Student: The target is a carrier domain-containing protein. The site is a largely helical surface where hydrophobic side chains lie among acidic ones, and the binder is an antibody Fv.

The target sequence is: MTSTAQLTGPALTDLVVSIYRETLGVAELDENSDFYEWGGDSLSAFRITARLEETLGVEVPVALVFAYPSPADLSSVVESDLVQV

The starting design is: VH: EVQLVQSGAEVKKPGESLKISCKGSGYTFRYNLIGWVRQMPGKGLEWMGIIYLNVGLPRYSPSFQGQVTISADKSISTAYLQWSSLKASDTAMYYCARLTFYSTSSSPYGYWGQGTLVTVSS VL: QSVLTQPPSVSGAPGQRVTISCTGSSSNFGDGFSVHWYQQLPGTAPKLLIYGNNKRPSGVPDRFSGSKSGTSASLAITGLQSEDEADYYCQSLTSDEDPIVFGGGTKLTVL

Modelled complex:
Amino acid sequence: MTSTAQLTGPALTDLVVSIYRETLGVAELDENSDFYEWGGDSLSAFRITARLEETLGVEVPVALVFAYPSPADLSSVVESDLVQV
Amino acid sequence: EVQLVQSGAEVKKPGESLKISCKGSGYTFRYNLIGWVRQMPGKGLEWMGIIYLNVGLPRYSPSFQGQVTISADKSISTAYLQWSSLKASDTAMYYCARLTFYSTSSSPYGYWGQGTLVTVSS
Amino acid sequence: QSVLTQPPSVSGAPGQRVTISCTGSSSNFGDGFSVHWYQQLPGTAPKLLIYGNNKRPSGVPDRFSGSKSGTSASLAITGLQSEDEADYYCQSLTSDEDPIVFGGGTKLTVL
């Protein structure tokens, strides 16, 4: 029973990309786009983590959005930490 | 209990390579990030970068990008800081520290290694 | 690389109250970013003193307290003791290229 997309690889990355696009208001953003380059700030970072928590059911430290500012990098860290399901 | 144990002090000459280590124990599974912090003699703390141990994915401070390599071996819960060619200006205390997740907005460095003193002199 | 400003030193007599400030800009301290404080006793590694602006980890006495308002944070130490003589660092996230930043540090001298 999964209510979300696959929580692995491309599916998780696609989810993160969609959250970034929605939050930053930039449709052309892709998995390699940099959060800072596309105008990310503290408010948008907390919105991203709130959306991730809502969708994945786990808390994501906002520090990760700043440390790993691309959807590809962030998704790889989040995926690895979701190891048990 | 979380513990970070660093490799011992090093005395090196300019141009030599060096790899120092930070071995962790007592970790939970949640977000095992290790940061490296430089403290030059008589100076403050400088964030050098961070690594997520489980994937070995580093992020560098722009001030240290290209100057050091941060890496990990998750099988032994160890992070590394490495120079290919040391300079006298690399003389400093180097700390590792673990990011501790308390909440979405609060992830301090909750645990620190004892430090590794690196002395580079001719 | 430091965008968090601390006074280089503060001093107080035993039993007094001292405060140490940590000031950033709105882009550095934005709403929701927590400020953390570290104590570094002479010759030792830093240790977490205050997290999440105002919370104490286990083992830290309640005479240490923190606060944050806008772009300014403060560490307060009441009942000052000689063993409080140390360097104190604030730390936060930033939305700059250096995502994790320490303040320049404040040396506390107990007279």

How should I read the swaps?

Tutor: Every gain, loss or tie, like every structure, is computed rather than measured. Each round is compared with the baseline, the best design so far. Binder residues are marked heavy-chain or light-chain and numbered sequentially along each chain; unmarked residues are the target's.

Student: What does heavy-chain Y52F with light-chain L93Y+S95W do? The CDR-H2 tyrosine touches Y68, V77 and S80 and hydrogen-bonds to S80 and the D81 backbone. In CDR-L3, the leucine meets V62, A63 and F66, and the serine meets F66.

Tutor: Predicted affinity is lower, so the baseline stays. Phenylalanine keeps the packing but loses those hydrogen bonds, the new tyrosine retains only F66, and tryptophan moves to Y36, D41 and S42. Lost bonds or thinner hydrophobic coverage could be responsible.

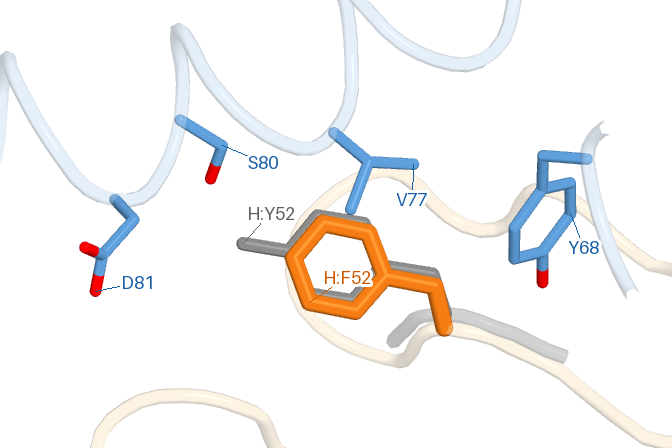
Heavy-chain Y52F near Y68, V77, S80 and D81, with the old side chain gray, the new one orange and target residues blue. Here and below, any dashes link polar atoms that lie close in one sampled model; the discussion ignores those that don't recur across predictions.

Student: And heavy-chain L57Y+R59L+T104W? In CDR-H2, the leucine rests on Y68 and D73, and the arginine hydrogen-bonds to the F66 and A67 backbone. The CDR-H3 threonine touches F46 and T49 and pairs backbones with V62.

Tutor: This scores far below the baseline and is dropped. No reliable binding arrangement emerges, so contacts cannot explain the loss.

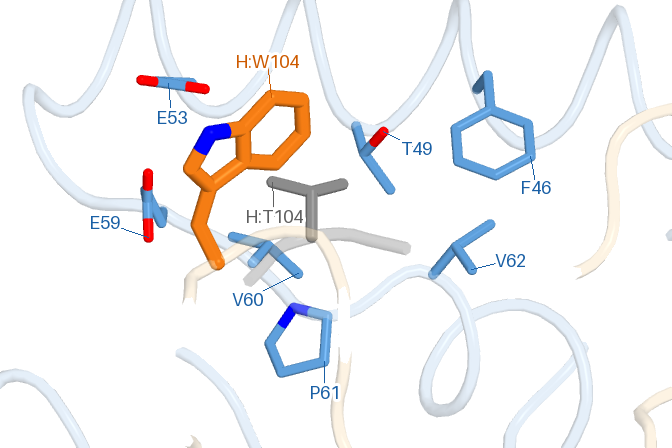
Heavy-chain T104W, laid onto the earlier design's pose, near F46, T49 and V62.

Student: What about heavy-chain R30H with light-chain F33Y? The CDR-H1 arginine forms a salt bridge with D81 and bonds to the E59 backbone. The CDR-L1 phenylalanine lies against S42, F46 and F66.

Tutor: Predicted affinity is about unchanged, and neither swap is kept. Histidine hydrogen-bonds to D81, perhaps standing in for the salt bridge, while tyrosine keeps S42 and F66 but leaves F46.

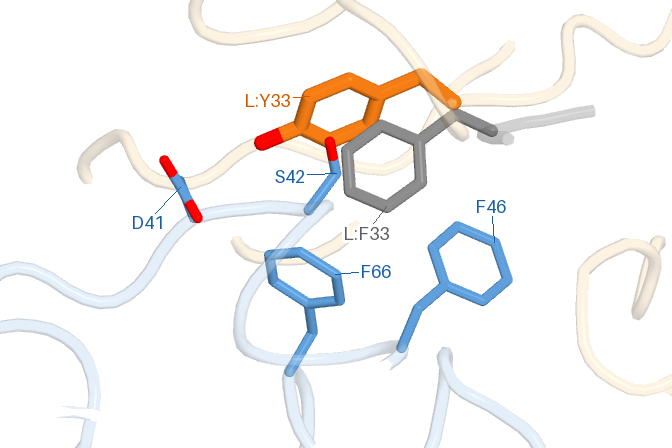
Light-chain F33Y beside S42, F46 and F66.

Student: Suppose light-chain F33Y comes with heavy-chain L57F+F101A. That leucine sits on Y68 and D73, and the CDR-H3 phenylalanine covers E59 and P61.

Tutor: That is predicted to weaken binding greatly, so it is discarded. The antibody cannot be placed with confidence. Stripping the ring from P61 or crowding Y68 are only possible causes.

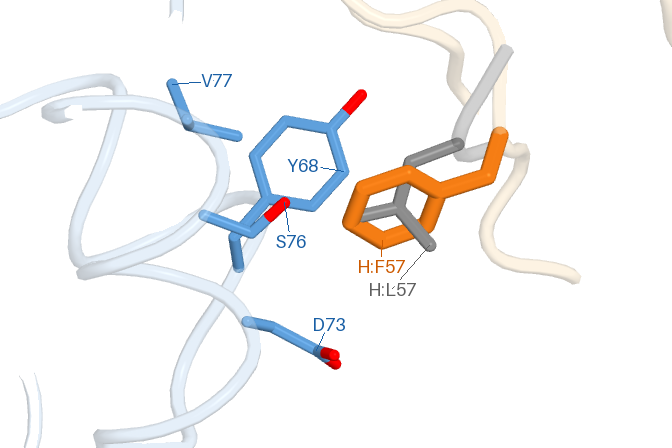
Heavy-chain L57F near Y68, D73, S76 and V77.

Student: How does heavy-chain R30W+Y52W with light-chain P99V fare? The arginine pairs with D81, the tyrosine bonds to S80 and D81, and the CDR-L3 proline touches F66.

Tutor: It is computed to be unfavorable, and the baseline holds. Heavy-chain W30 trades its polar bonds for contact with V85. Heavy-chain W52 still bonds to S80 but not D81, while valine keeps F66. A looser hold around D81 may be the cost.

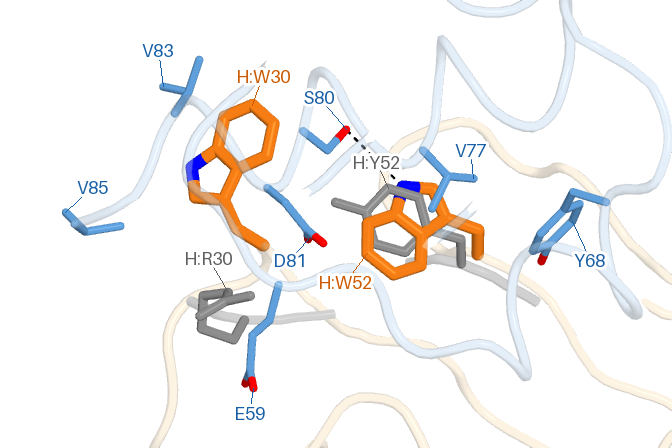
Heavy-chain R30W+Y52W with E59, S80, D81 and V85.

Student: What of heavy-chain L33D+S105R? The CDR-H1 leucine nestles against L64 and Y68, and the CDR-H3 serine against F46.

Tutor: Predicted affinity is far lower, and the pair is dropped. There is no trustworthy pose to inspect. Burying charge against hydrophobic residues is generally costly, and either swap might do that.

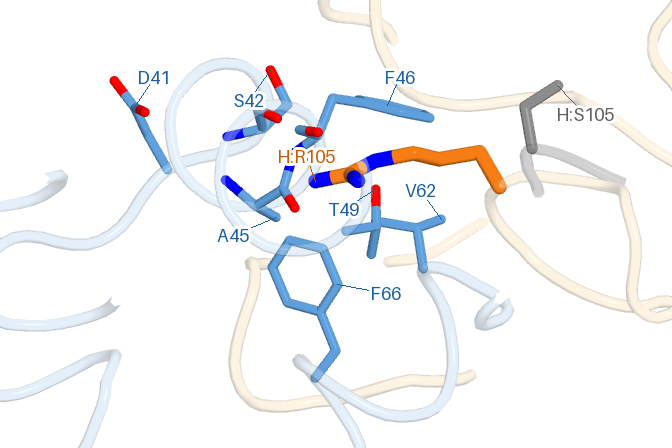
Heavy-chain S105R, laid onto the earlier design's pose, near S42, F46 and F66.

Student: And heavy-chain R59W with light-chain G30Q+F33Y? The arginine bonds to the F66 and A67 backbone, the CDR-L1 glycine has no lasting contact, and the phenylalanine meets S42, F46 and F66.

Tutor: The set is expected to reduce affinity sharply and is not kept. Its geometry is uncertain. Both rounds replacing heavy-chain R59 fare badly, hinting that its hydrogen bonds matter, though neither isolates it.

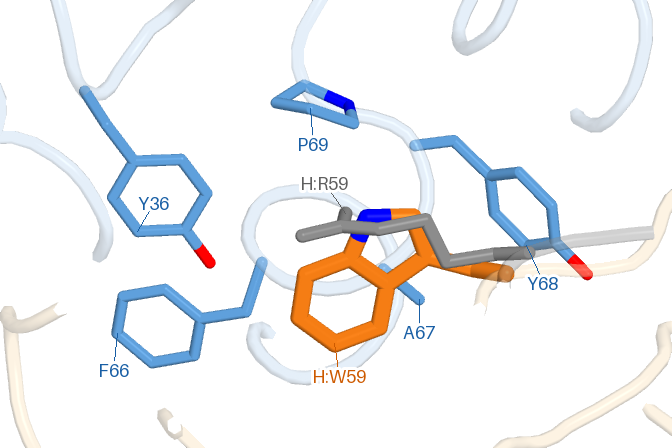
Heavy-chain R59W beside F66, A67, Y68 and P69.

Student: What if light-chain F33Y accompanies heavy-chain Y31G+L57T? The CDR-H1 tyrosine spans P61, L64, V77 and D81 and bonds to the E59 backbone. The leucine contacts Y68 and D73.

Tutor: This is computed to be strongly unfavorable, so the starting design remains the baseline. No dependable complex is predicted. Both heavy-chain swaps shrink side chains, which plausibly removes useful packing.

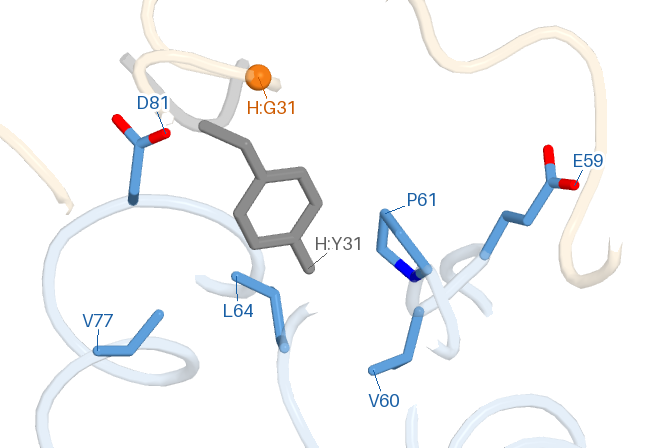
Heavy-chain Y31G near E59, P61, L64, V77 and D81.

Student: How about heavy-chain V55I with light-chain S95V? The CDR-H2 valine only grazes S76 and S80, and the serine touches F66.

Tutor: Predicted affinity is higher, and this becomes the baseline. Isoleucine settles on S76, while the new valine reaches D41 as well as F66. Slightly larger aliphatic groups probably fill spare room, although their contributions cannot be separated.

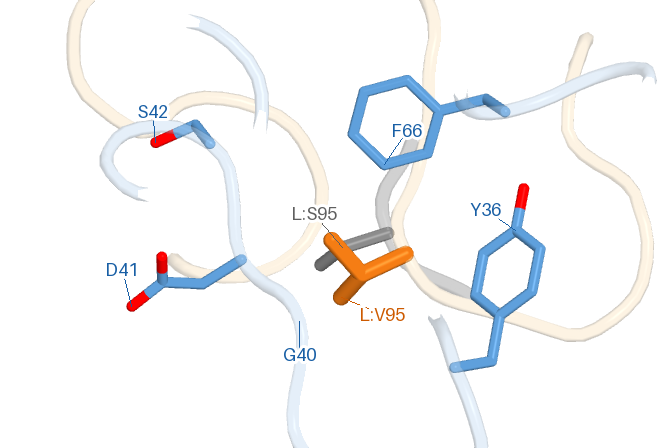
Light-chain S95V near Y36, D41, S42 and F66.

Student: What follows from heavy-chain Y52H+T104S? The tyrosine lies along Y68, V77 and S80, bonding to S80 and D81. The threonine touches F46 and pairs with the V62 backbone.

Tutor: The pair scores below the baseline and is set aside. Histidine bonds to D81 and touches V77, but loses S80 and the packing against Y68. Serine keeps the V62 bond and shifts from F46 to E59. Reduced packing may contribute, but the contacts do not settle the cause.

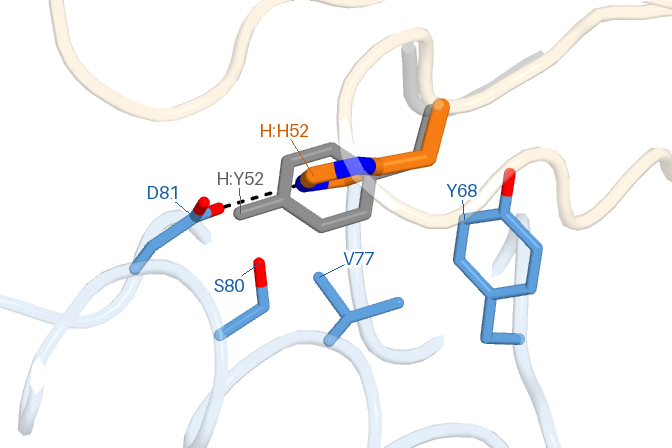
Heavy-chain Y52H with Y68, V77, S80 and D81.

Student: And heavy-chain L33Y+T104V with light-chain E97R? The leucine contacts L64 and Y68, the threonine F46 and V62, and the CDR-L3 glutamate has no stable partner.

Tutor: These are predicted to strengthen binding, and all carry forward. Tyrosine keeps the leucine's contacts, adds V77 and hydrogen-bonds to D81, though heavy-chain Y31 gives up packing there. Valine holds the V62 bond and touches F46 and T49. Arginine forms a salt bridge with D34 and leans on Y36. The longer aromatic reach and a positive charge facing an acidic residue could both help.

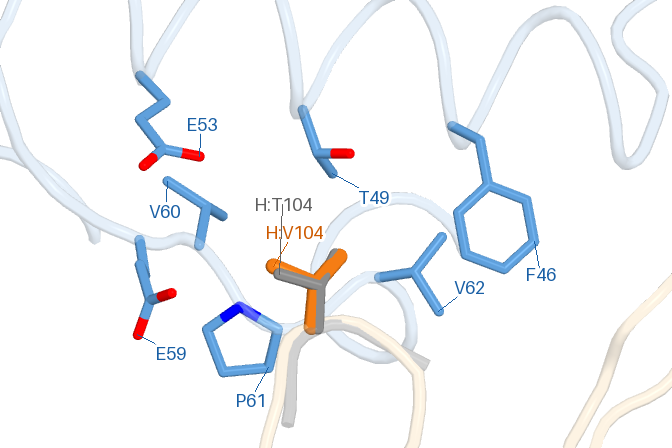
Heavy-chain T104V near F46, T49 and V62.

Student: What does heavy-chain I55Y with light-chain D31E+F33N do? The isoleucine touches S76, the CDR-L1 aspartate S42, and the phenylalanine S42, F46 and F66.

Tutor: Predicted affinity is much lower, so the baseline stands. Tyrosine still meets S76, but glutamate and asparagine only brush the target, and heavy-chain Y52 loses its S80 bond. Uncovering hydrophobic F46 and F66 is a likely contributor.

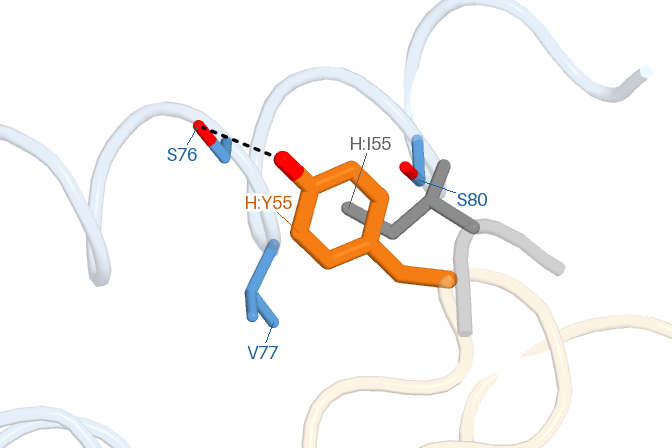
Heavy-chain I55Y beside S76, V77 and S80.

Student: What about heavy-chain V104T with light-chain D96N+I100F? The valine contacts F46, T49 and V62. In CDR-L3, the aspartate's backbone bonds to Y36, and the isoleucine makes no consistent contact.

Tutor: This round is expected to enhance affinity and gives the new baseline. Threonine keeps the V62 bond and turns to E59, asparagine preserves the Y36 bond, and phenylalanine reaches A63 and A67. A ring covering those small nonpolar residues may explain the gain, but it is not tested alone.

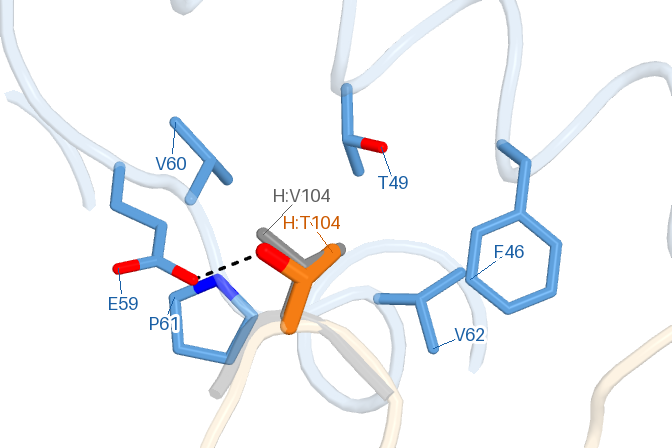
Heavy-chain V104T near F46, E59 and V62.

Student: And heavy-chain Y52S+T104V with light-chain F33L? The tyrosine's side chain engages V77, S80 and D81, the threonine meets E59 and V62, and the phenylalanine covers S42, F46 and F66.

Tutor: It scores about level with the baseline, which is retained. Serine keeps only a backbone bond to Y68, valine adds F46, and leucine preserves the phenylalanine's contacts. Heavy-chain Y31 gains contacts with E59 and D81, possibly compensating, so the lost tyrosine appears dispensable in this setting.

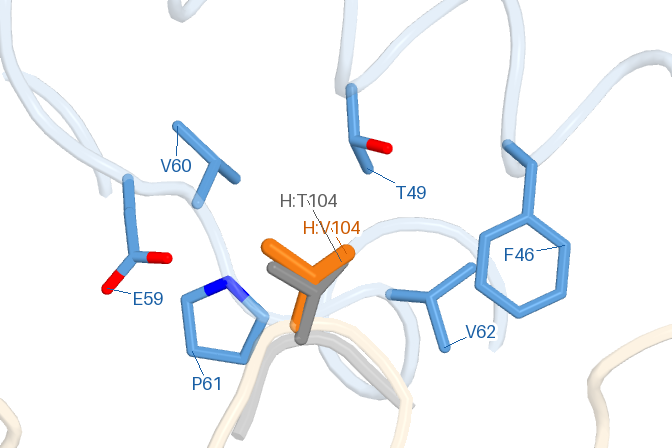
Heavy-chain T104V with F46, E59, P61 and V62.

Student: How does heavy-chain F101W with light-chain P99L fare? The phenylalanine rests on P61 and the proline on F66.

Tutor: It is predicted to weaken binding greatly and is rejected. Both contacts persist, and leucine adds A67. Elsewhere, heavy-chain R30 and Y31 lose L82, and heavy-chain T104 stops packing against E59. Extra bulk or the loss of proline's rigidity might shift the loops, but these changes hardly explain so large a drop.

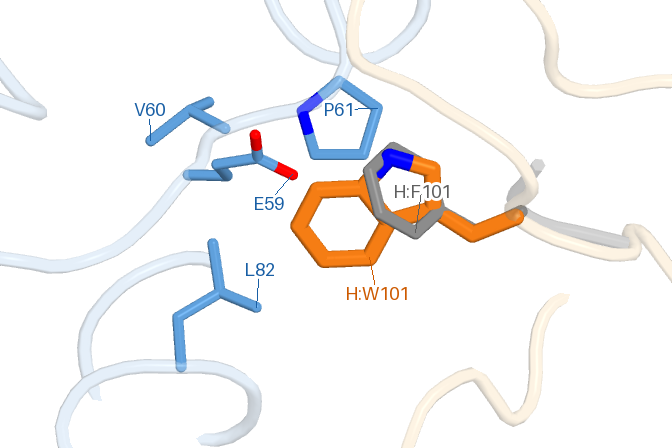
Heavy-chain F101W near E59, P61 and L82.

Student: Which design is best overall?

Tutor: The one carrying heavy-chain L33Y+V55I and light-chain S95V+D96N+E97R+I100F, with heavy-chain T104 restored. Its predicted affinity is far higher than the starting design's, and its interface is modelled with confidence.

Its sequence is: VH: EVQLVQSGAEVKKPGESLKISCKGSGYTFRYNYIGWVRQMPGKGLEWMGIIYLNIGLPRYSPSFQGQVTISADKSISTAYLQWSSLKASDTAMYYCARLTFYSTSSSPYGYWGQGTLVTVSS VL: QSVLTQPPSVSGAPGQRVTISCTGSSSNFGDGFSVHWYQQLPGTAPKLLIYGNNKRPSGVPDRFSGSKSGTSASLAITGLQSEDEADYYCQSLTVNRDPFVFGGGTKLTVL

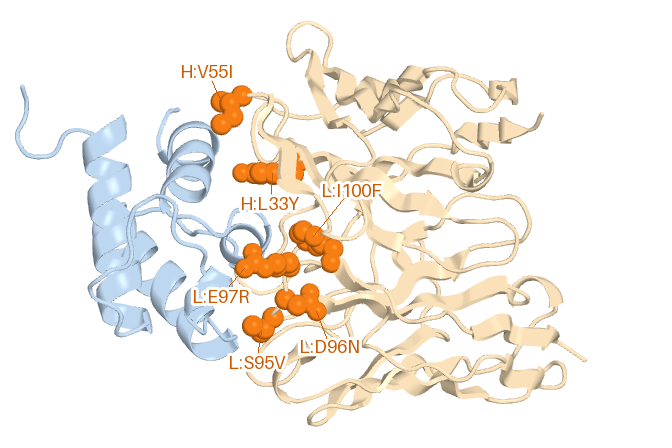
The whole final complex, with the target pale blue, the binder pale orange and side chains that differ from the start as orange spheres.

Student: So what does this target want from a binder?

Tutor: The predictions favor hydrophobic cover over F46, A63, F66 and A67, supplied by light-chain F33, L93, V95, P99 and F100. Leucine or tyrosine can be tolerated at light-chain position 33. They also favor partners for the acidic residues: light-chain R97 for D34, heavy-chain R59 for D73, and heavy-chain Y33 for D81, with its ring over L64, Y68 and V77.

On the heavy chain, aromatic Y31 and F101 cover the target's P61, and aliphatic I55 and L57 meet the target's S76 and Y68. Heavy-chain position 104 pairs backbones with V62 and accepts threonine or valine. Heavy-chain Y52 bonds to S80 and D81, though one combination tolerates serine there.

Because the swaps come in groups, the cautions are inferences. The predictions favor avoiding charge against the hydrophobic patches, a small polar residue at light-chain position 33, loss of heavy-chain R59 or the rings over P61, and tryptophan at heavy-chain positions 101 and 104.